# A minibinder against a bacterial mRNA interferase

The surface covered here belongs to an mRNA interferase from a candidate phylum of bacteria. It combines short strands, their adjoining loops and the C-terminal helix, with nonpolar side chains lying among charged ones. An 80-residue helical minibinder lays its first two helices across it.

Target: MKKGDICVIHLAAGIGHEQFGERPAILMSDSEAGVAMAIPLTTNREALRFHHTLAILPDKQNNLKQESVALIFHIRAVDKARILKIIGRVNKKYQEKIDKALREMLKL

Starting binder: ERLVSSRLLREAVDFQNREEEKGPSGEYLRLQRKFAALVYALFQGEKKTAREAAREYLEELRRQGREGTPVYRFAEAIAQ

This is the structural model for those sequences.
Amino acid sequence: MKKGDICVIHLAAGIGHEQFGERPAILMSDSEAGVAMAIPLTTNREALRFHHTLAILPDKQNNLKQESVALIFHIRAVDKARILKIIGRVNKKYQEKIDKALREMLKL
Amino acid sequence: ERLVSSRLLREAVDFQNREEEKGPSGEYLRLQRKFAALVYALFQGEKKTAREAAREYLEELRRQGREGTPVYRFAEAIAQ
Repeated sequence: MKKGDICVIHLAAGIGHEQFGERPAILMSDSEAGVAMAIPLTTNREALRFHHTLAILPDKQNNLKQESVALIFHIRAVDKARILKIIGRVNKKYQEKIDKALREMLKL
Repeated sequence: ERLVSSRLLREAVDFQNREEEKGPSGEYLRLQRKFAALVYALFQGEKKTAREAAREYLEELRRQGREGTPVYRFAEAIAQ
């Protein structure tokens, strides 16, 4: 698992009533001490109206089936056990854009 | 050399994930953003940045009366 990998993550069903299931996410870190940082992806393009989002277009490296939106504002630290598989990688241009936006949001 | 033990990191992450499941408030968002800033800097290997992020996170945790939590102990260990 490396920064830039696209993985399928099992998001835990919270205390709420909605089932959270498997969804794609971009790893923003290598795993360390059984933890990785991840940004969820959605295919709902309406999400682009929110701050701290980025469109990710399908390419041969990322293996996305359709245009997706990186929900940078939803970055989470997750237990590695919730990472089910790696399906592809985002290219370095996307990684740099996400890192820049993330650092701006987090005031780093 | 690690700034913080694996146990403290995992306990903090587990605690934060449970807090995130309770739903958002304005004060919660500030804590969530400062926690994410600390962990991201730590995982990028940016020790000076992680220490500063830990100090800022501790200030907000104290302001909200959250001493004694796993995230507080985690941030304390890094801020040294």

All structures and binding effects described here are computed, and none has been measured. Each mutant is made from the best design so far and compared with it. Mutated residues always belong to the binder, and the partners they touch to the target.

## E21V, R33Y and Y40R

Glu21 grazes the target's Ala12–Ile15 loop, and Arg33 rests on Met105. Tyr40 lies against Met28, Met37, Leu102, Arg103 and Leu108, with hydrogen bonds to Lys3 and Asp99.

The mutant shows a large predicted loss and yields no reliable model of the complex. Putting arginine into a largely nonpolar site flanked by positive charges is a plausible cause, though the other mutations may contribute.

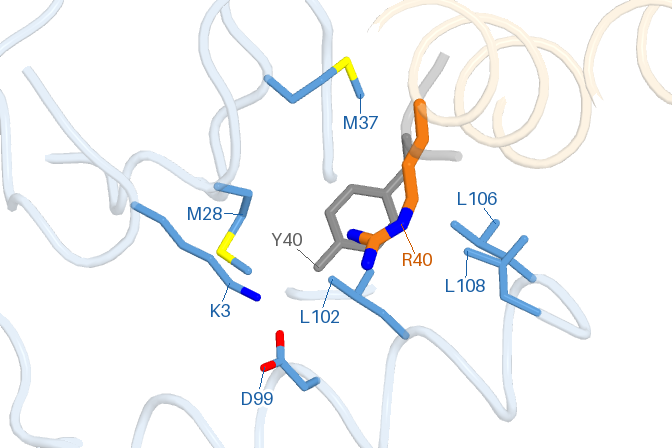
Y40R beside target Lys3, Met28, Met37, Asp99 and Leu102, with the old side chain gray, the new one orange and target residues blue. In every panel, a dashed line is a polar contact in that particular model; the discussion ignores those that don't recur across predictions.

## V13L, V39I and Y40I

Val13 touches the target's Val35 and Ala77, Val39 touches Met37, and Tyr40 occupies the site just described.

Predicted binding is greatly reduced, again with no dependable pose. Isoleucine lacks tyrosine's reach and hydroxyl, and the two enlarged neighbors of the strands may crowd them.

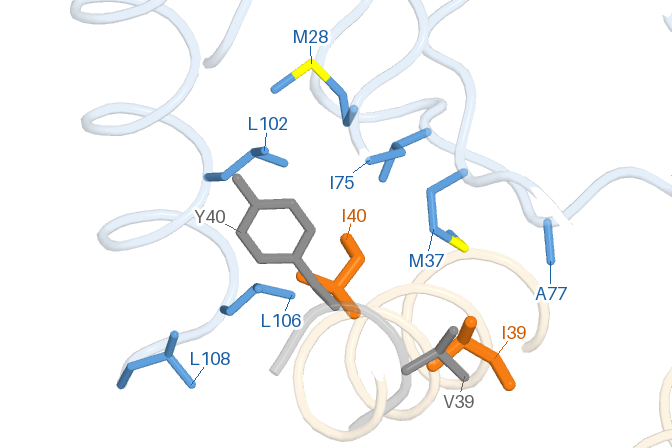
Y40I and V39I near target Met28, Met37, Leu102 and Leu106.

## Q32R, F43L and E52R

Gln32 hydrogen-bonds to the backbone of the target's Ile75. Phe43 covers Ser29, Glu32, Val35 and Met37, while Glu52 has no lasting partner.

The result is a predicted gain, making this the best design so far. Arg32 only brushes Phe73 and His74, Leu43 keeps Ser29 and Val35, and Arg52 stays free. The binder's Leu9 now reaches Val35. A smaller residue at 43 may let the helices settle, but no single mutation can be credited.

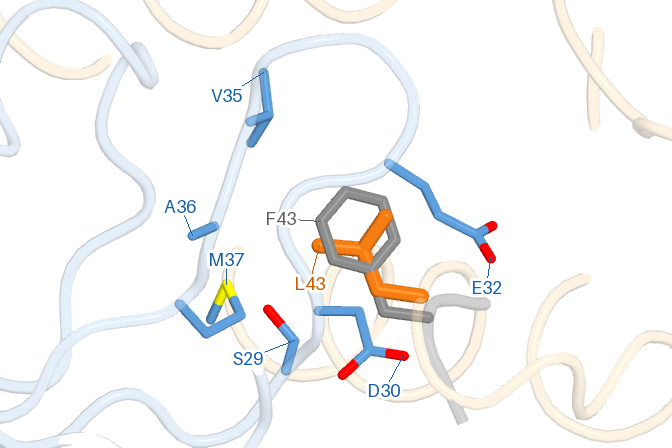
F43L beside target Ser29, Glu32, Val35 and Met37.

## R10D, E20R and Y40I

Arg10 hydrogen-bonds to the backbone of the target's Ala33, and Glu20 forms a salt bridge with Arg76. Tyr40 contacts Met28, Met37, Leu102 and Asp99.

Together these are predicted to diminish binding sharply. The binder shifts, both reversed charges lose their bonds, and Ile40 retains only Met37. Losing several anchors at once probably unseats it.

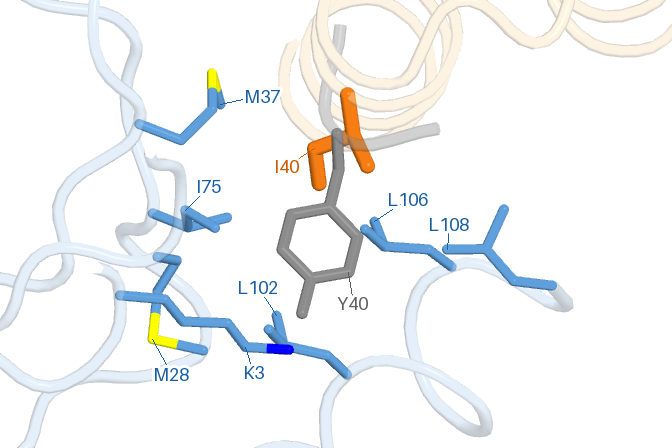
Y40I near target Met28, Met37 and Leu102.

## K48E

Lys48, in the third helix, makes no sustained contact with the target.

Predicted binding is essentially unchanged, and the mutation is not kept. Glu48 also has no partner, which probably explains why charge matters little here.

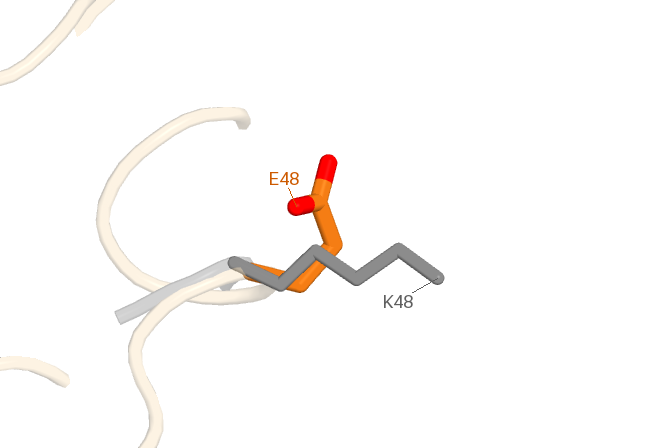
K48E, with no target residue near enough to be drawn.

## A36L

Ala36, in the second helix, sits against the target's Leu106.

This mutation brings a predicted loss and is set aside. Leu36 adds a contact with Met37, while the binder's Arg33 leaves Met105 for the like-charged Lys107 and Arg32 bonds to the Ile75 backbone. These mixed changes offer no clear explanation.

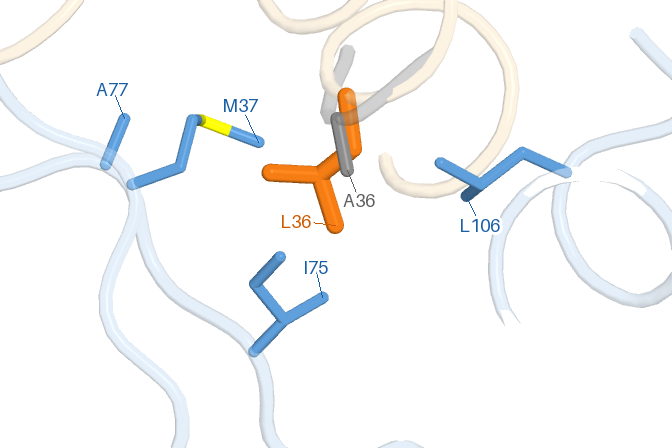
A36L among target Met37, Ile75, Ala77 and Leu106.

## E46D

Glu46, in the loop after the second helix, forms a salt bridge with the target's Arg103.

Predicted binding is reduced. Asp46 has no steady partner, and the binder's Arg33 and Ala36 lose Leu106. Aspartate keeps the charge but, one carbon shorter, apparently cannot span the gap.

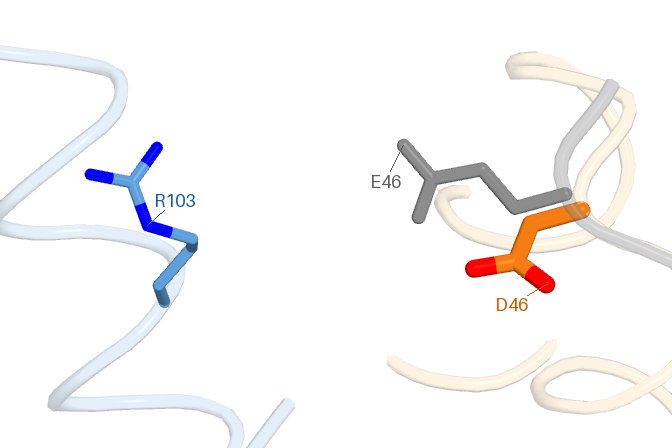
E46D with target Arg103.

## G23P, F74M and A77Q

Gly23, in a loop, skims the target's Ile15. The binder's Phe74 and Ala77, in its fourth helix, have no stable target contacts.

The combination is predicted to boost binding and becomes the best design so far. None of the new residues holds the target, but the binder's Arg10 gains a salt bridge with Asp79. The effect may be indirect, through a stiffer loop or altered helix packing.

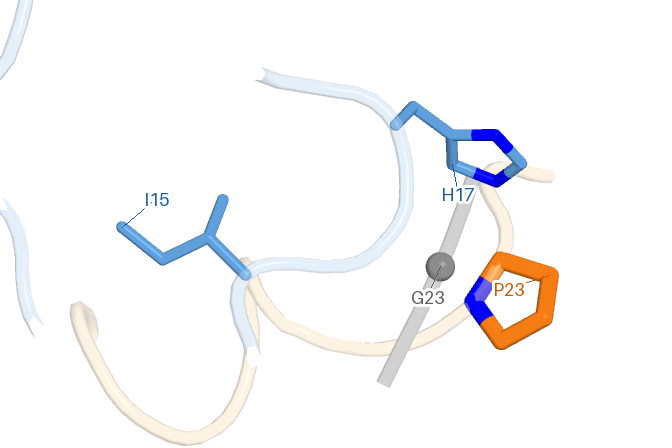
G23P near target Ile15 and His17.

## Q44N

Gln44 hydrogen-bonds to the target's Lys3 and to the backbone of Met28.

Predicted binding stays about level, so Gln44 remains. The shorter Asn44 keeps only the Lys3 bond, suggesting that the backbone bond is dispensable.

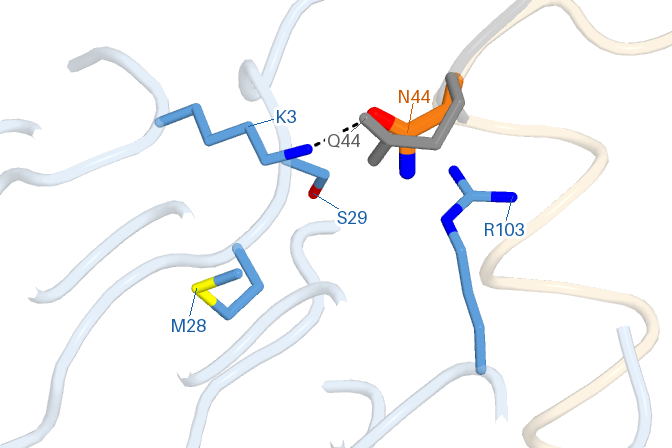
Q44N beside target Lys3, Met28 and Ser29.

## A36L with Pro23, Met74 and Gln77 present

Ala36 still touches the target's Leu106 in this updated binder.

This time predicted binding is improved, giving a new best design so far. Leu36 stays on Leu106, the binder's Arg32 bonds to the backbones of Phe73 and Ile75, and its Ser6 meets Ala33. Its Arg33 again leaves Met105, and Tyr40 loses Lys3. The value of the larger side chain seems to depend on how the rest of the binder positions it.

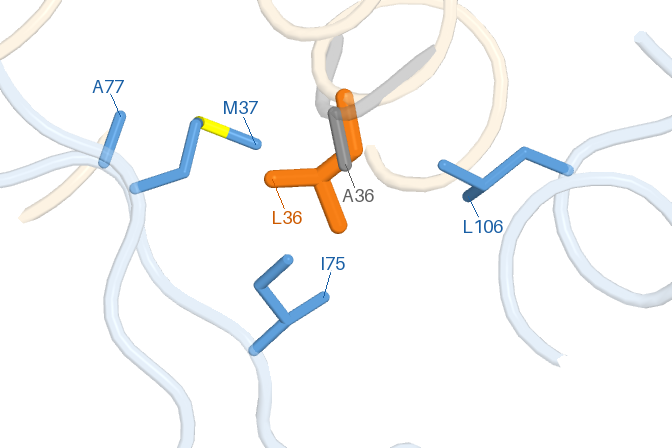
A36L among target Met37, Ile75, Ala77 and Leu106.

## R2K, L9F and A37D

Arg2 pairs with the target's Glu32, Leu9 leans on Val35, and Ala37 on Leu108.

A large predicted loss follows, with no trustworthy pose. Aspartate would press a charge against leucine, and phenylalanine may be too bulky beside Val35, but their effects cannot be separated.

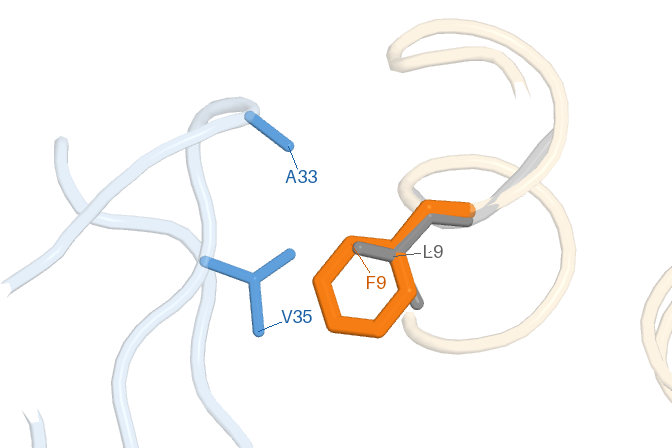
L9F, laid onto the earlier design's pose, near target Ala33 and Val35.

## E20K

Glu20, in the first helix, forms a salt bridge with the target's Arg76.

The mutation makes little difference to predicted binding and is not adopted. Lys20 sits near Arg76 despite their like charges. This pair probably contributes little, perhaps because water screens it.

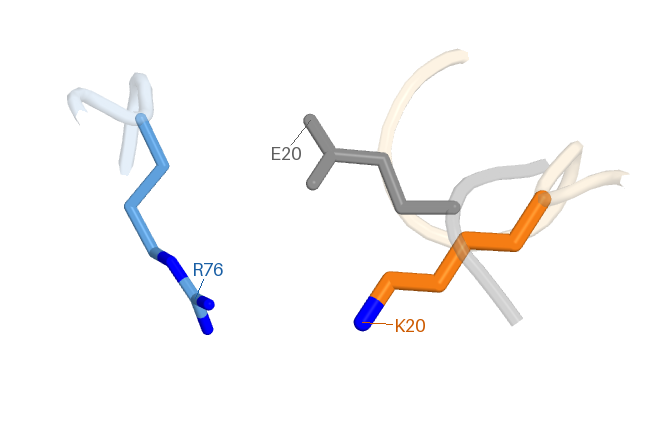
E20K with target Arg76.

## A37L

Ala37 lies against Leu108, the target's last residue.

The substitution is predicted to diminish binding. Leu37 touches both Leu106 and Leu108, but the binder's Tyr40 loses Met28 and its Glu20 loses Arg76. The added bulk seems to nudge the helix out of its seat.

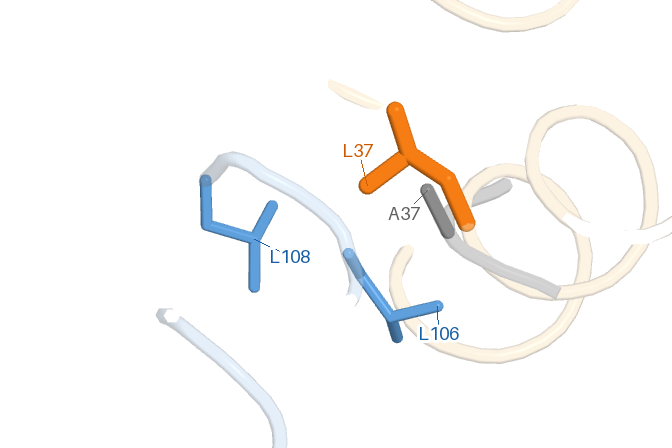
A37L against target Leu106 and Leu108.

## L9P, R33K and F35G

Leu9 contacts the target's Val35, Arg33 lies along Leu106 and Lys107, and Phe35 covers Ala77.

Predicted binding falls steeply. The pose moves, Pro9 and Gly35 hold nothing, and Lys33 only grazes Met105 and Leu106. Proline and glycine both destabilize helices, so the binder probably loses structure as well as nonpolar contact.

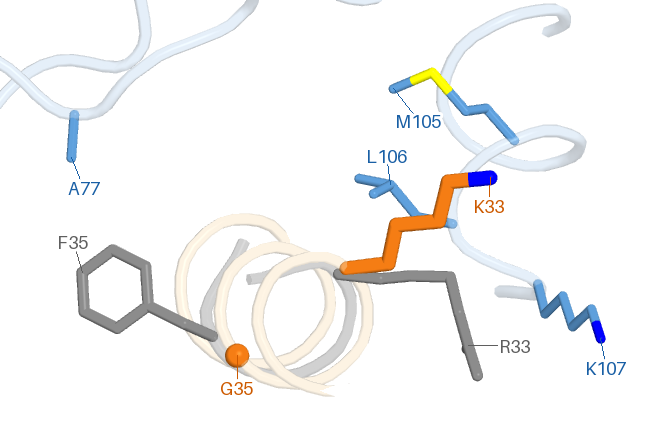
R33K and F35G near target Ala77, Met105, Leu106 and Lys107.

## A37V, Y40G and E46P

Ala37 touches the target's Leu108, and Glu46 pairs with Arg103. Tyr40 contacts Met28, Met37, Leu102 and Asp99.

The predicted loss is large. Val37 keeps Leu108, but Gly40 and Pro46 have no lasting partners. Emptying the tyrosine site while breaking the Arg103 bridge likely accounts for much of it.

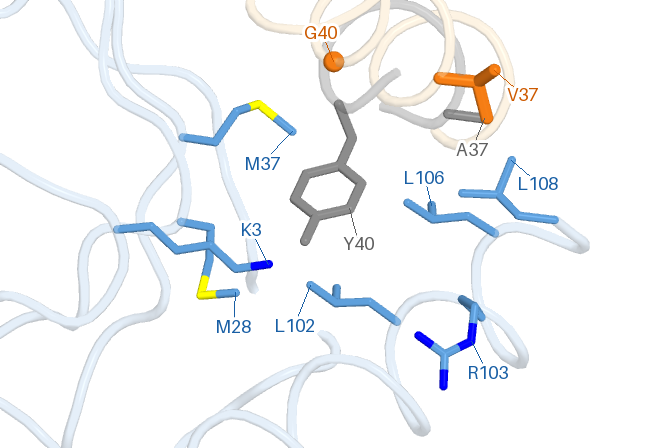
Y40G and A37V near target Met28, Met37, Leu102 and Leu108.

## R2H

Arg2, near the binder's N-terminus, forms a salt bridge with the target's Glu32.

Predicted binding barely moves, and Arg2 is retained. His2 gives up the bridge, while the binder's Ser6 gains a bond to the Ala33 backbone. The bridge appears minor or easily offset.

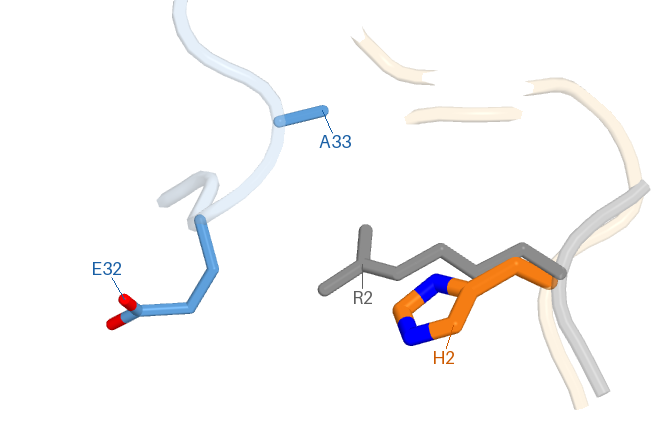
R2H near target Glu32 and Ala33.

## R33Y, L36Y and E46L

Arg33 rests on the target's Leu106 and Lys107, Leu36 on Leu106, and Glu46 pairs with Arg103.

Predicted binding is reduced. Tyr33 touches Met105 and Leu106, and Tyr36 spreads across Met37, Ile75, Arg76, Ala77 and Leu106. However, Leu46 has no partner, and the binder's Arg10 loses Asp79. The broader aromatic contact apparently cannot offset the lost bridges and possible crowding.

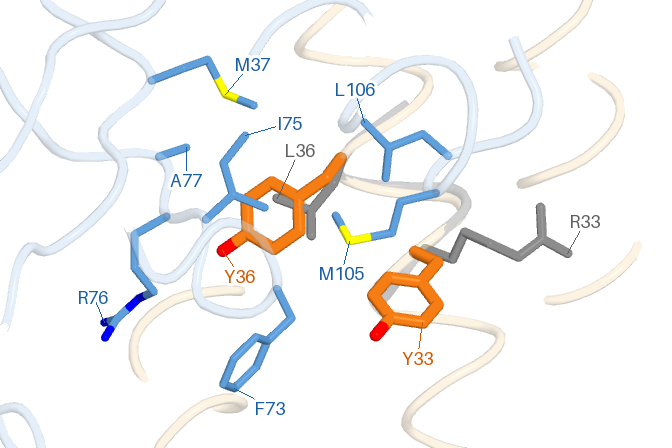
L36Y and R33Y near target Met37, Ile75, Ala77, Met105 and Leu106.

## What this target wants from a binder

The best design overall carries G23P, Q32R, A36L, F43L, E52R, F74M and A77Q. Its predicted binding is greatly improved over the start, and its interface is modelled with confidence.

Final binder: ERLVSSRLLREAVDFQNREEEKPPSGEYLRLRRKFLALVYALLQGEKKTARRAAREYLEELRRQGREGTPVYRMAEQIAQ

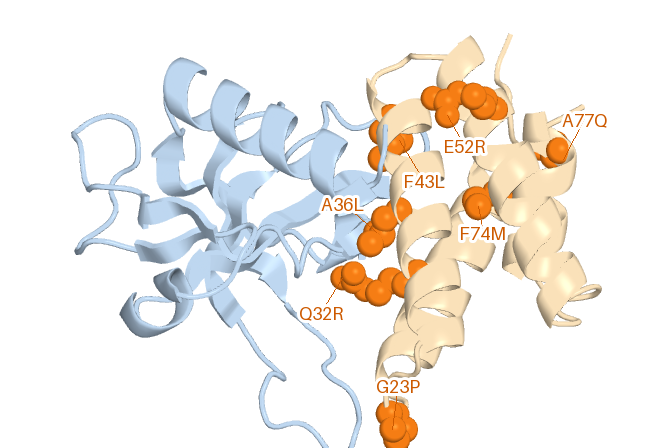
The final complex, with the target pale blue, the binder pale orange and side chains that differ from the start as orange spheres.

The predictions favor a nonpolar center on intact helices. The binder's Leu9, Val13, Phe35, Val39 and Leu43 cover the strand surface around the target's Val35, Met37 and Ala77. Binder Tyr40 supplies a ring for Met28, Met37 and Leu102 and a hydroxyl for Asp99. Every mutant replacing it shows a large predicted loss, although each also carries other mutations.

Against the target's C-terminal leucines, the models prefer a small alanine at binder position 37, and leucine at 36 only in a suitable background. Among charged residues, binder Glu46 has the clearest support, its length letting it reach Arg103. Binder Arg10 and Arg32 add bonds to Asp79 and the backbone around Ile75, though neither is tested alone. Binder positions 2, 20, 44 and 48 tolerate the single mutations tried.

The predictions argue against shortening Glu46 or putting bulk at 37 and, less directly, against charge at 37 or 40 and proline or glycine within the contacting helices.